# Design review: a minibinder against Prevotella RimM

The target is the ribosome maturation factor RimM from an unclassified Prevotella, a protein that helps assemble the small ribosomal subunit. The binder is a minibinder of 67 residues. Every structure and every binding outcome below is a prediction computed from models of the two proteins together; nothing has been measured.

Target sequence: MITRGMLTPAGEFNKPHGIKGEISASFDPRVDVGALKCVVAEVNGLFVPFFIDAIRSRGADAVLLTIDGITDENEAKLLSRKPLYLLNGDAALAADDEDDGFYAEDLVGFSALDEDGAVIGKIAGVDSTTANVLFVIDRPDGSEALVPVADEFIDGIDPESATITLRLPDGLL

Starting design: MYSLRRYRVLDMLFYVITFKGKPSEEELVEAIREAVEEARRRGPGEVEVVRLPSDNRIIVVYRPLPQ

Co-folded model of the target and the binder:
């Protein structure tokens, strides 16, 4: 059984298109639409997989989906205006394919150390309101530091001690 | 009459049964039996039958046991 914990919100189903069961859908920018094979929607309290037979582009914002077993407008209406999910780890999810297996938000509460082992502070949160995702670090002096979530700044992560070691150029703090 | 398609997503196999109209009870049992037998030929694992609210689709999910 597919549970909500197995799913990442990835867009929404819009309206049926035509009479042959196509449905318009919009996807979050991170989604590689060309890699879509399976989308998930909640139907009558169950998360149900729907398998993609064909995809047609409608500009940059939306696509037309042909779904296995949905062949008329009435069947396509089942999905209208529902949130669209992908299974976690789906190849169509573009973010973090090369990462170390940690999401930035999983590191909230970790101690941040410099390369010499000195305490920079504690990760209080992740700021994703801009194009760059940032660790929000509470420093011992009460100030905040913003450090980009990028491999070039991360020297290592130790989950056992709940620490992250950061490789920071002078002046970044 | 029904079609049976198999999809692999992550570590799971999905056998999607689609009927042309409202299936009889006998058609349902036969289609589910075929899909479950195909799933069980893959080896030890969990098999689950998911019925959709529409009358025309059933999904059989196979998840292999971890090694």

The starting design lays its four strands over a mixed surface. At the center, binder residues Val9, Phe14 and Ile59 rest on a greasy patch of the target that includes Cys38, Pro49 and Phe51. Toward one edge, binder Arg5 forms salt bridges with the target's Asp53 and Asp68, and Tyr7 hydrogen-bonds to Asp68. Elsewhere, binder Glu48 holds the backbone of the target's Met1, and Asn56 hydrogen-bonds to the target's Glu75. Each round below changes the best design so far, which at first is this one.

## 1. Leu4 to Ile and Pro44 to Glu

Leu4 sits in the binder's first strand and Pro44 in a loop. Neither has a steady contact with the target.

With both mutations in place, predicted binding is about the same as for the best design so far, so the starting design stands. Ile4 and Glu44 also make no steady contact, though binder Tyr7 no longer rests against the target's Asp68. The likely reason for the small effect is that both positions lie off the interface.

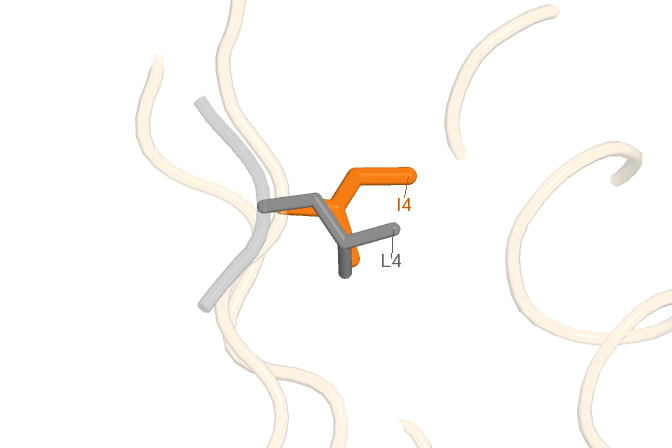
Leu4 to Ile in close-up, with the old side chain gray and the new one orange; no target residue, which would be blue, is close enough to be drawn. Dashes in these pictures mark polar contacts in a single prediction; the text follows the consensus of the predictions, so the two can differ.

## 2. Arg5 to His, Arg51 to Tyr and Arg57 to Met

Arg5, in strand 1, bridges to the target's Asp53 and Asp68. Arg51, in strand 3, only grazes Leu46. Arg57, in strand 4, lies on Phe50 and hydrogen-bonds to the backbone of Asp68.

Status of the triple mutation: predicted affinity diminished versus the best design so far. It is not carried forward. The model offers no reliable view of the new contacts. Losing positive charge beside the target's acidic residues may contribute, but the three changes cannot be separated.

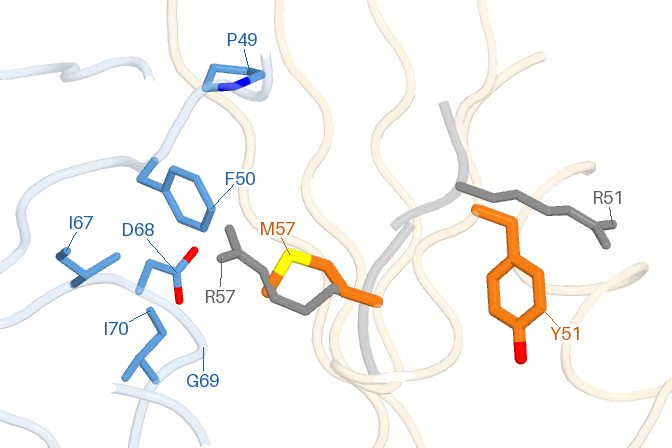
Arg57 to Met and Arg51 to Tyr, laid onto the earlier design's pose, near target residues Phe50, Asp68 and Gly69.

## 3. Arg5 to Asn and Asn56 to Lys

Arg5 again starts with its salt bridges to the target's Asp53 and Asp68. Asn56, in strand 4, hydrogen-bonds to the target's Glu75.

The verdict on this pair is neutral for binding, as predicted, and the starting design stays in place. Asn5 keeps a hydrogen bond to Asp68 but loses the salt bridges, while Lys56 lies against Glu75. A positive charge placed near Glu75 may offset the one lost at position 5.

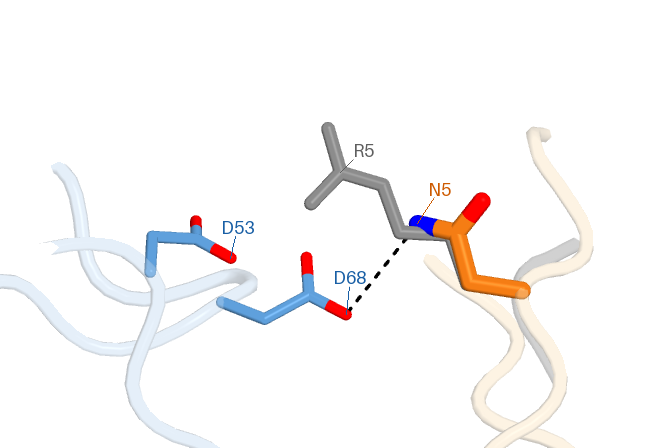
Arg5 to Asn beside target residues Asp53 and Asp68.

## 4. Arg51 to Trp

This round tests position 51 alone. Arg51 does little more than brush the target's Leu46 from strand 3.

With Trp51 in place, binding to the target is predicted to be about the same as for the best design so far, and the mutation is not kept. The placement of Trp51 is too uncertain to describe its contacts. A position that touches so little to begin with probably has little to lose.

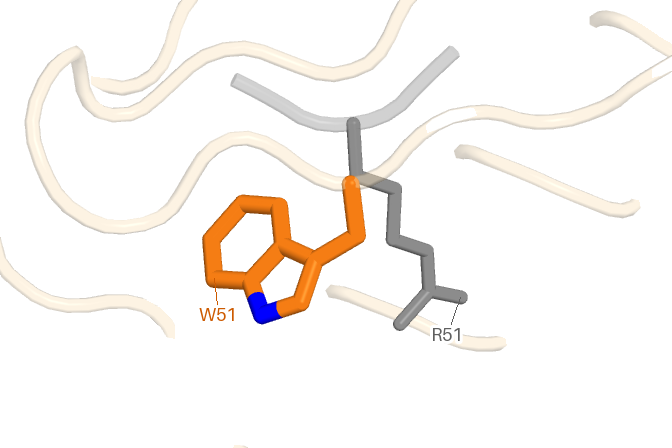
Arg51 to Trp, with no target residue close enough to be drawn.

## 5. Phe14 to Arg

Phe14, in strand 2, sits in the greasy center of the interface, against the target's Ile2, Pro49 and Phe51.

Status of Phe14 to Arg: predicted affinity diminished versus the best design so far. Phe14 therefore stays. No dependable contacts can be read for Arg14, but a charged side chain is likely a poor substitute for an aromatic ring among greasy neighbors.

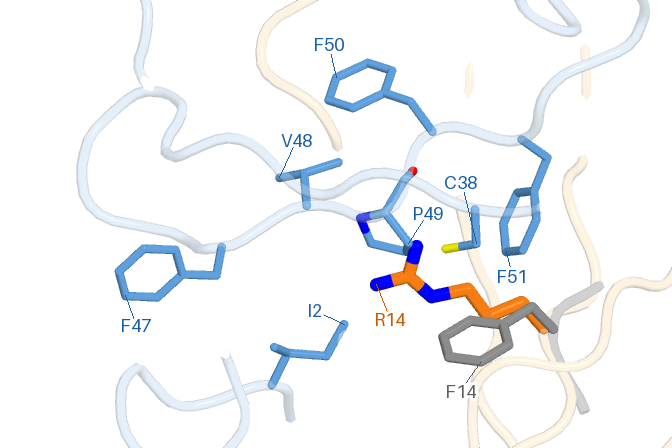
Phe14 to Arg, laid onto the earlier design's pose, near target residues Ile2, Pro49 and Phe51.

## 6. Leu10 to Asp and Arg51 to Tyr

Leu10, in a loop, lightly meets the target's Leu87, Asn88, Gly89 and Asp90. Arg51 has only its slight contact with Leu46.

The verdict is destabilizing for binding, by prediction, and neither mutation is carried forward. The new contacts cannot be trusted. Asp10 would bring negative charge close to the target's Asp90, a plausible cause of the loss, although Tyr51 may share in it.

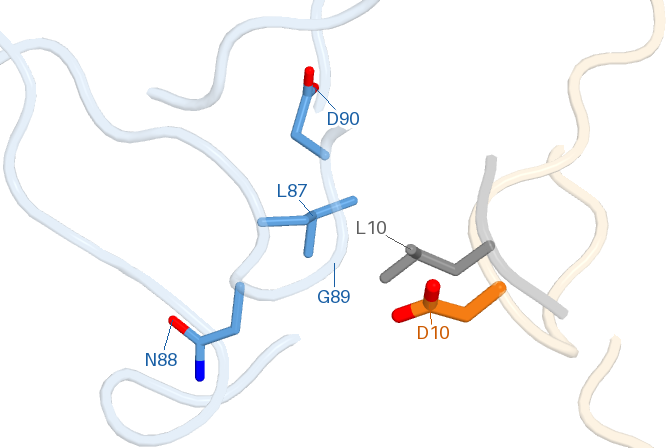
Leu10 to Asp near target residues Leu87, Asn88, Gly89 and Asp90.

## 7. Leu10 to Gln and Arg57 to Val

Leu10 has the same light contacts around the target's Leu87 to Asp90. Arg57 lies on Phe50 and hydrogen-bonds to the backbone of Asp68.

With Gln10 and Val57 in place, predicted binding is about the same as for the best design so far, which remains the starting design. The model does not settle where the new side chains rest. Gln10 is polar but uncharged, so it may avoid repulsion from the target's Asp90.

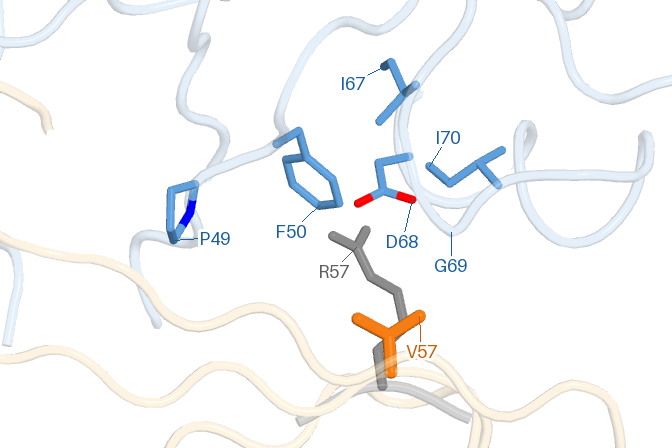
Arg57 to Val near target residues Phe50, Asp68 and Gly69.

## 8. Val9 to His

Val9, in strand 1, touches the target's Cys38, Phe51 and Leu87.

Status of Val9 to His: predicted affinity improved over the best design so far. His9 is carried forward. It stays on Cys38 and gains a hydrogen bond to Asp90, while its contacts with Phe51 and Leu87 drop away. Nearby, binder Leu10 settles on Leu87 and Arg57 on Gly69, though Phe14 loses Ile2. The new polar link to Asp90 is the likeliest source of the gain.

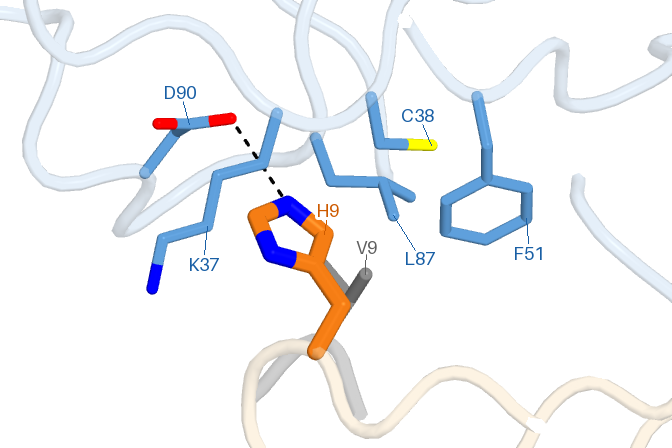
Val9 to His near target residues Cys38, Phe51, Leu87 and Asp90.

## 9. Asp55 to Leu

Asp55 sits in the loop before strand 4 and has no steady contact with the target.

The verdict on Leu55 is stabilizing for binding, as predicted, and it joins His9 in the best design so far. Leu55 now reaches the target's Phe50, Glu75 and Leu78. A greasy side chain probably suits Phe50 and Leu78 better than a charged one.

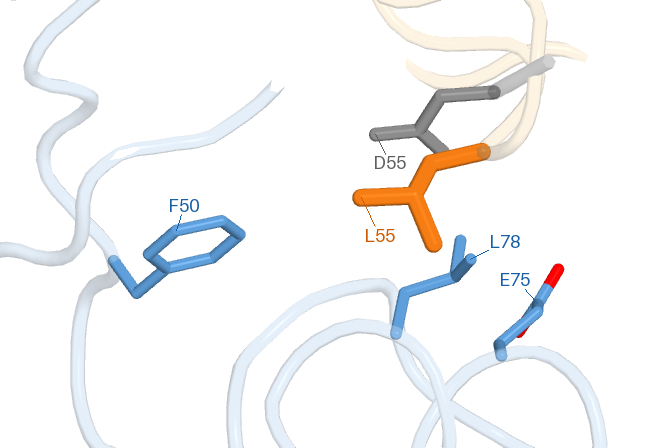
Asp55 to Leu, with the old binder laid onto the new pose, near target residues Phe50, Glu75 and Leu78.

## 10. Arg5 to Leu and Arg63 to Lys

Arg5 still holds the target's Asp53 and Asp68 through salt bridges. Arg63, in strand 4, makes slight contact with the target's Met6.

With Leu5 and Lys63 in place, binding is predicted to be weaker than for the best design so far, so both arginines stay. Leu5 has only a faint contact with Asp68, and Lys63 has none that is steady. Leucine cannot replace the charge pairing at position 5, which likely matters here, but Lys63 may also play a part.

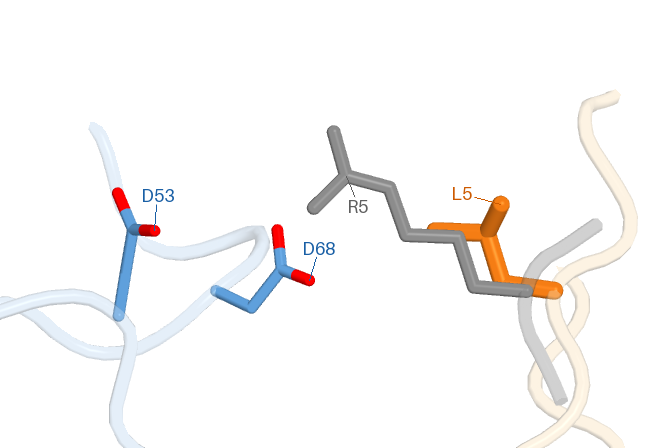
Arg5 to Leu beside target residues Asp53 and Asp68.

## 11. Tyr7 to Ser, Leu10 to Met and Glu48 to Lys

Tyr7, in strand 1, touches the target's Phe51 and Asp68 and hydrogen-bonds to Asp68. Leu10 rests on Leu87 and Gly89. Glu48, in strand 3, hydrogen-bonds to the backbone of Met1.

Status of the three together: predicted affinity diminished versus the best design so far. None is kept. Ser7 retains Phe51 but not Asp68, Met10 has no steady contact, and Lys48 hardly meets Met1. The binder also shifts: His9 gives up Cys38 and Asp90 for Met6, and Phe14 leaves Pro49. Smaller Ser7 may loosen the fit, but no single mutation can be blamed.

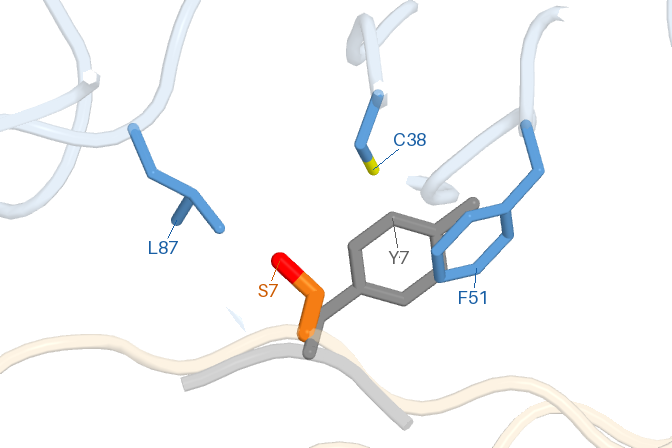
Tyr7 to Ser, with the old binder laid onto the new pose, near target residues Cys38, Phe51 and Leu87.

## 12. Thr18 to Lys, Ser54 to Gln and Arg57 to Met

Thr18, in strand 2, skims the target's Gly69. Ser54, in a loop, lightly meets Asn44 and Leu78. Arg57 lies on Gly69 and hydrogen-bonds to the backbone of Asp68 and Gly69.

The verdict is strongly stabilizing for binding, by prediction: a large gain, and all three mutations are carried forward. Lys18 hydrogen-bonds to the backbone of Gly69 and forms a salt bridge with Glu75. Gln54 hydrogen-bonds to Asn44 and lies on Leu78. Met57 keeps only Gly69, while binder Leu52 gains Phe50. The new charge pairing with Glu75 probably helps, but the credit belongs to the trio.

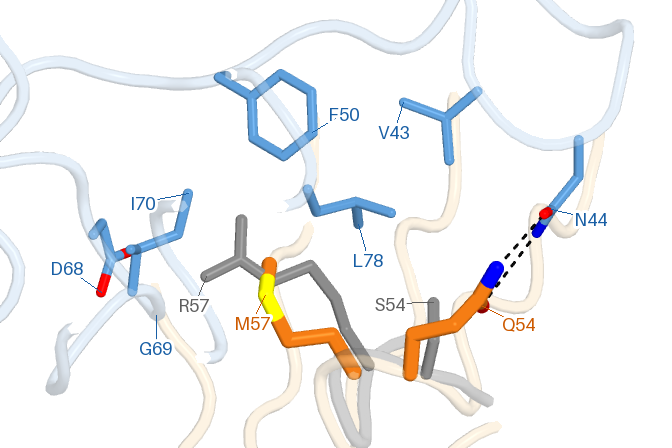
Arg57 to Met and Ser54 to Gln near target residues Asn44, Phe50, Gly69 and Leu78.

## 13. Phe14 to Asp

Phe14 now rests on the target's Pro49 and Phe51.

With Asp14 in place, predicted binding is far weaker than for the best design so far, and Phe14 stays. The new contacts are not reliably modeled. As with Arg14 earlier, a charge probably fits badly where the target offers a greasy surface.

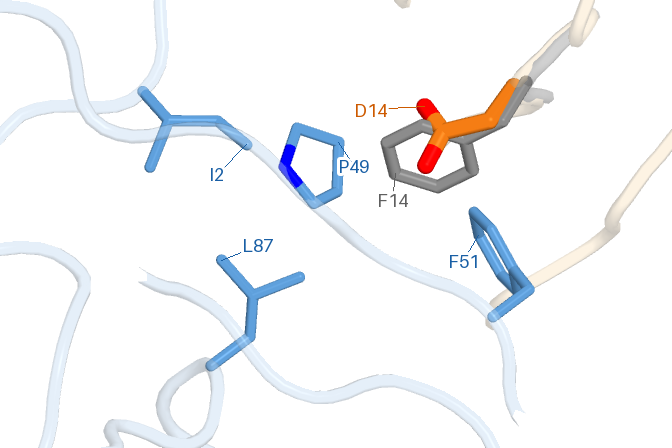
Phe14 to Asp, laid onto the earlier design's pose, near target residues Ile2, Pro49, Phe51 and Leu87.

## 14. Glu48 to Asp and Val50 to Ile

Both positions are in strand 3. Glu48 holds the backbone of the target's Met1, and Val50 lightly touches Leu46 and Val48.

Status of the pair: predicted affinity improved over the best design so far. Both mutations are carried forward. Asp48 keeps the hydrogen bond to Met1, and Ile50 adds light contacts with Phe47 and Pro49. The slightly larger Ile50 may cover the target better, but these modest changes don't fully explain the gain or divide it between the two.

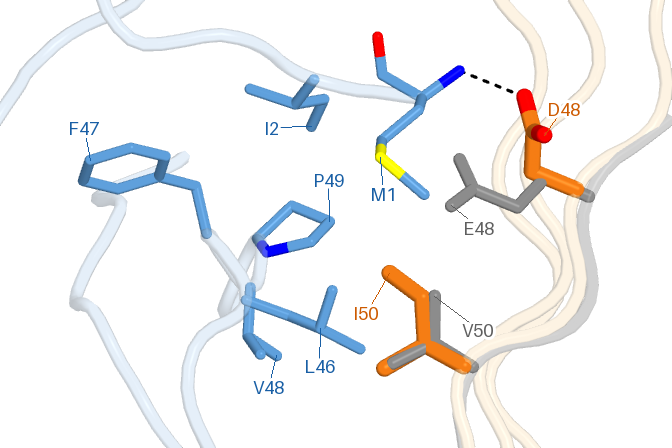
Glu48 to Asp and Val50 to Ile near target residues Met1, Leu46, Val48 and Pro49.

## 15. Ile59 to Tyr

Ile59, in strand 4, sits against the target's Pro49.

The verdict on Tyr59 is destabilizing for binding, as predicted, so Ile59 stays. Tyr59 keeps Pro49 and adds Val48, so the contacts alone do not explain the loss. The larger ring may simply fit less comfortably.

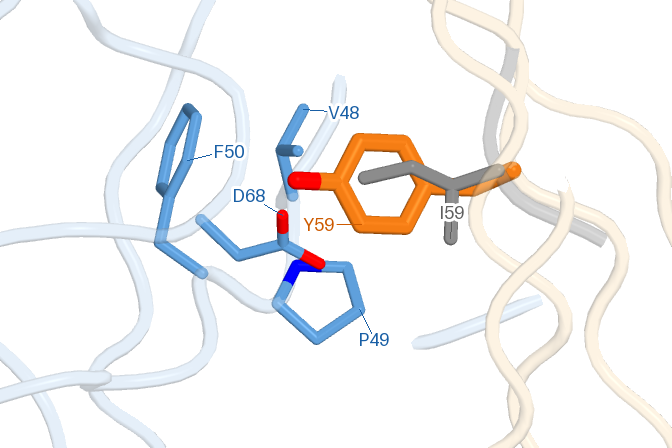
Ile59 to Tyr near target residues Val48, Pro49, Phe50 and Asp68.

## 16. Leu52 to Trp and Leu55 to Lys

Leu52, in strand 3, touches the target's Val43, Val48 and Phe50. Leu55 covers Phe50, Ile70, Glu75 and Leu78.

With Trp52 and Lys55 in place, binding is predicted to be far weaker than for the best design so far, and both leucines stay. Trp52 keeps only Val43. Lys55 pairs with Glu75 and reaches Gly69, but binder Lys18 loses its own salt bridge to Glu75 and turns to Asp68. The new charge pairing probably does not repay the lost greasy contact, though the two mutations' shares are unknown.

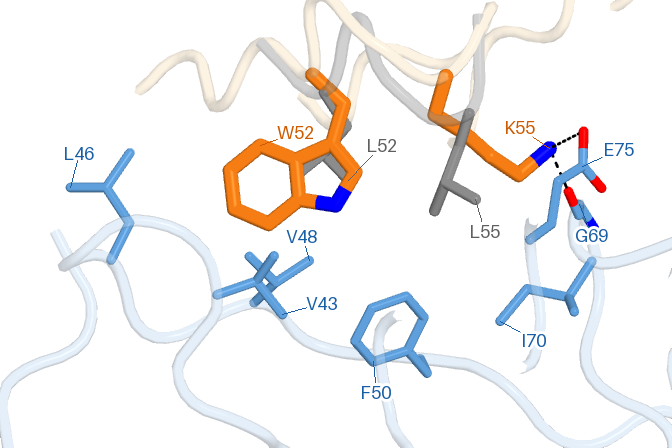
Leu55 to Lys and Leu52 to Trp near target residues Val43, Phe50, Gly69 and Glu75.

## 17. Arg5 to His and Met57 to Trp

Arg5 bridges to the target's Asp53 and Asp68, and Met57 rests on Gly69.

Status of the pair: predicted affinity diminished versus the best design so far. Neither is kept. His5 has only a faint contact with Asp68. Trp57 spreads over Phe50, Gly69 and Ile70, while binder Leu55 loses Phe50. The missing salt bridges are a likely cause, but Trp57 may contribute.

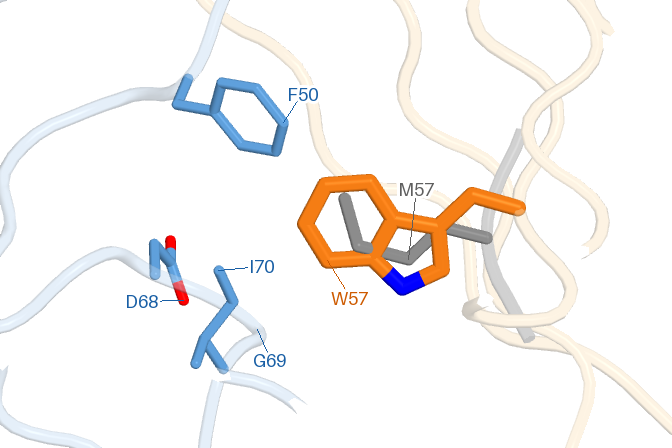
Met57 to Trp near target residues Phe50, Asp68, Gly69 and Ile70.

## The overall best design

The best design overall is the one from round 14. It carries His9, Lys18, Asp48, Ile50, Gln54, Leu55 and Met57, and its predicted binding is far stronger than that of the starting design.

Final design: MYSLRRYRHLDMLFYVIKFKGKPSEEELVEAIREAVEEARRRGPGEVDVIRLPQLNMIIVVYRPLPQ

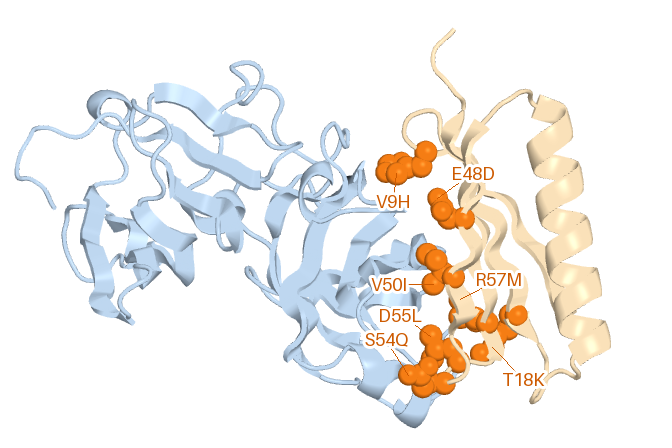
The whole final complex, with the target pale blue, the binder pale orange and the side chains that differ from the start shown as orange spheres.

## What this target wants from a binder

The predictions favor a greasy center ringed by well-placed polar and charged groups. Binder position 14 gives the clearest lesson: keep Phe against the target's Pro49 and Phe51, since Arg and Asp each lose when tested alone. Position 59 favors Ile over Tyr, and position 55 favors Leu over Asp. Keeping Leu at 52 and 55 is also sensible, though the evidence against Trp52 and Lys55 comes from one combined change.

Around the center, His9 is favored over Val, probably for its link to the target's Asp90. Arg5 is the safe choice facing Asp53 and Asp68: His and Leu appear only in losing combinations, yet Asn5 holds even alongside Lys56. An acid at position 48 suits the backbone of Met1, with Asp present in a winning pair. Lys18, Gln54 and Met57 work as a set, and their separate worth is unknown.

Avoid charges at position 14, and be wary of Asp at position 10 near the target's Asp90. Position 51 looks tolerant of Trp, but Tyr there has been tried only in losing combinations, so that question stays open.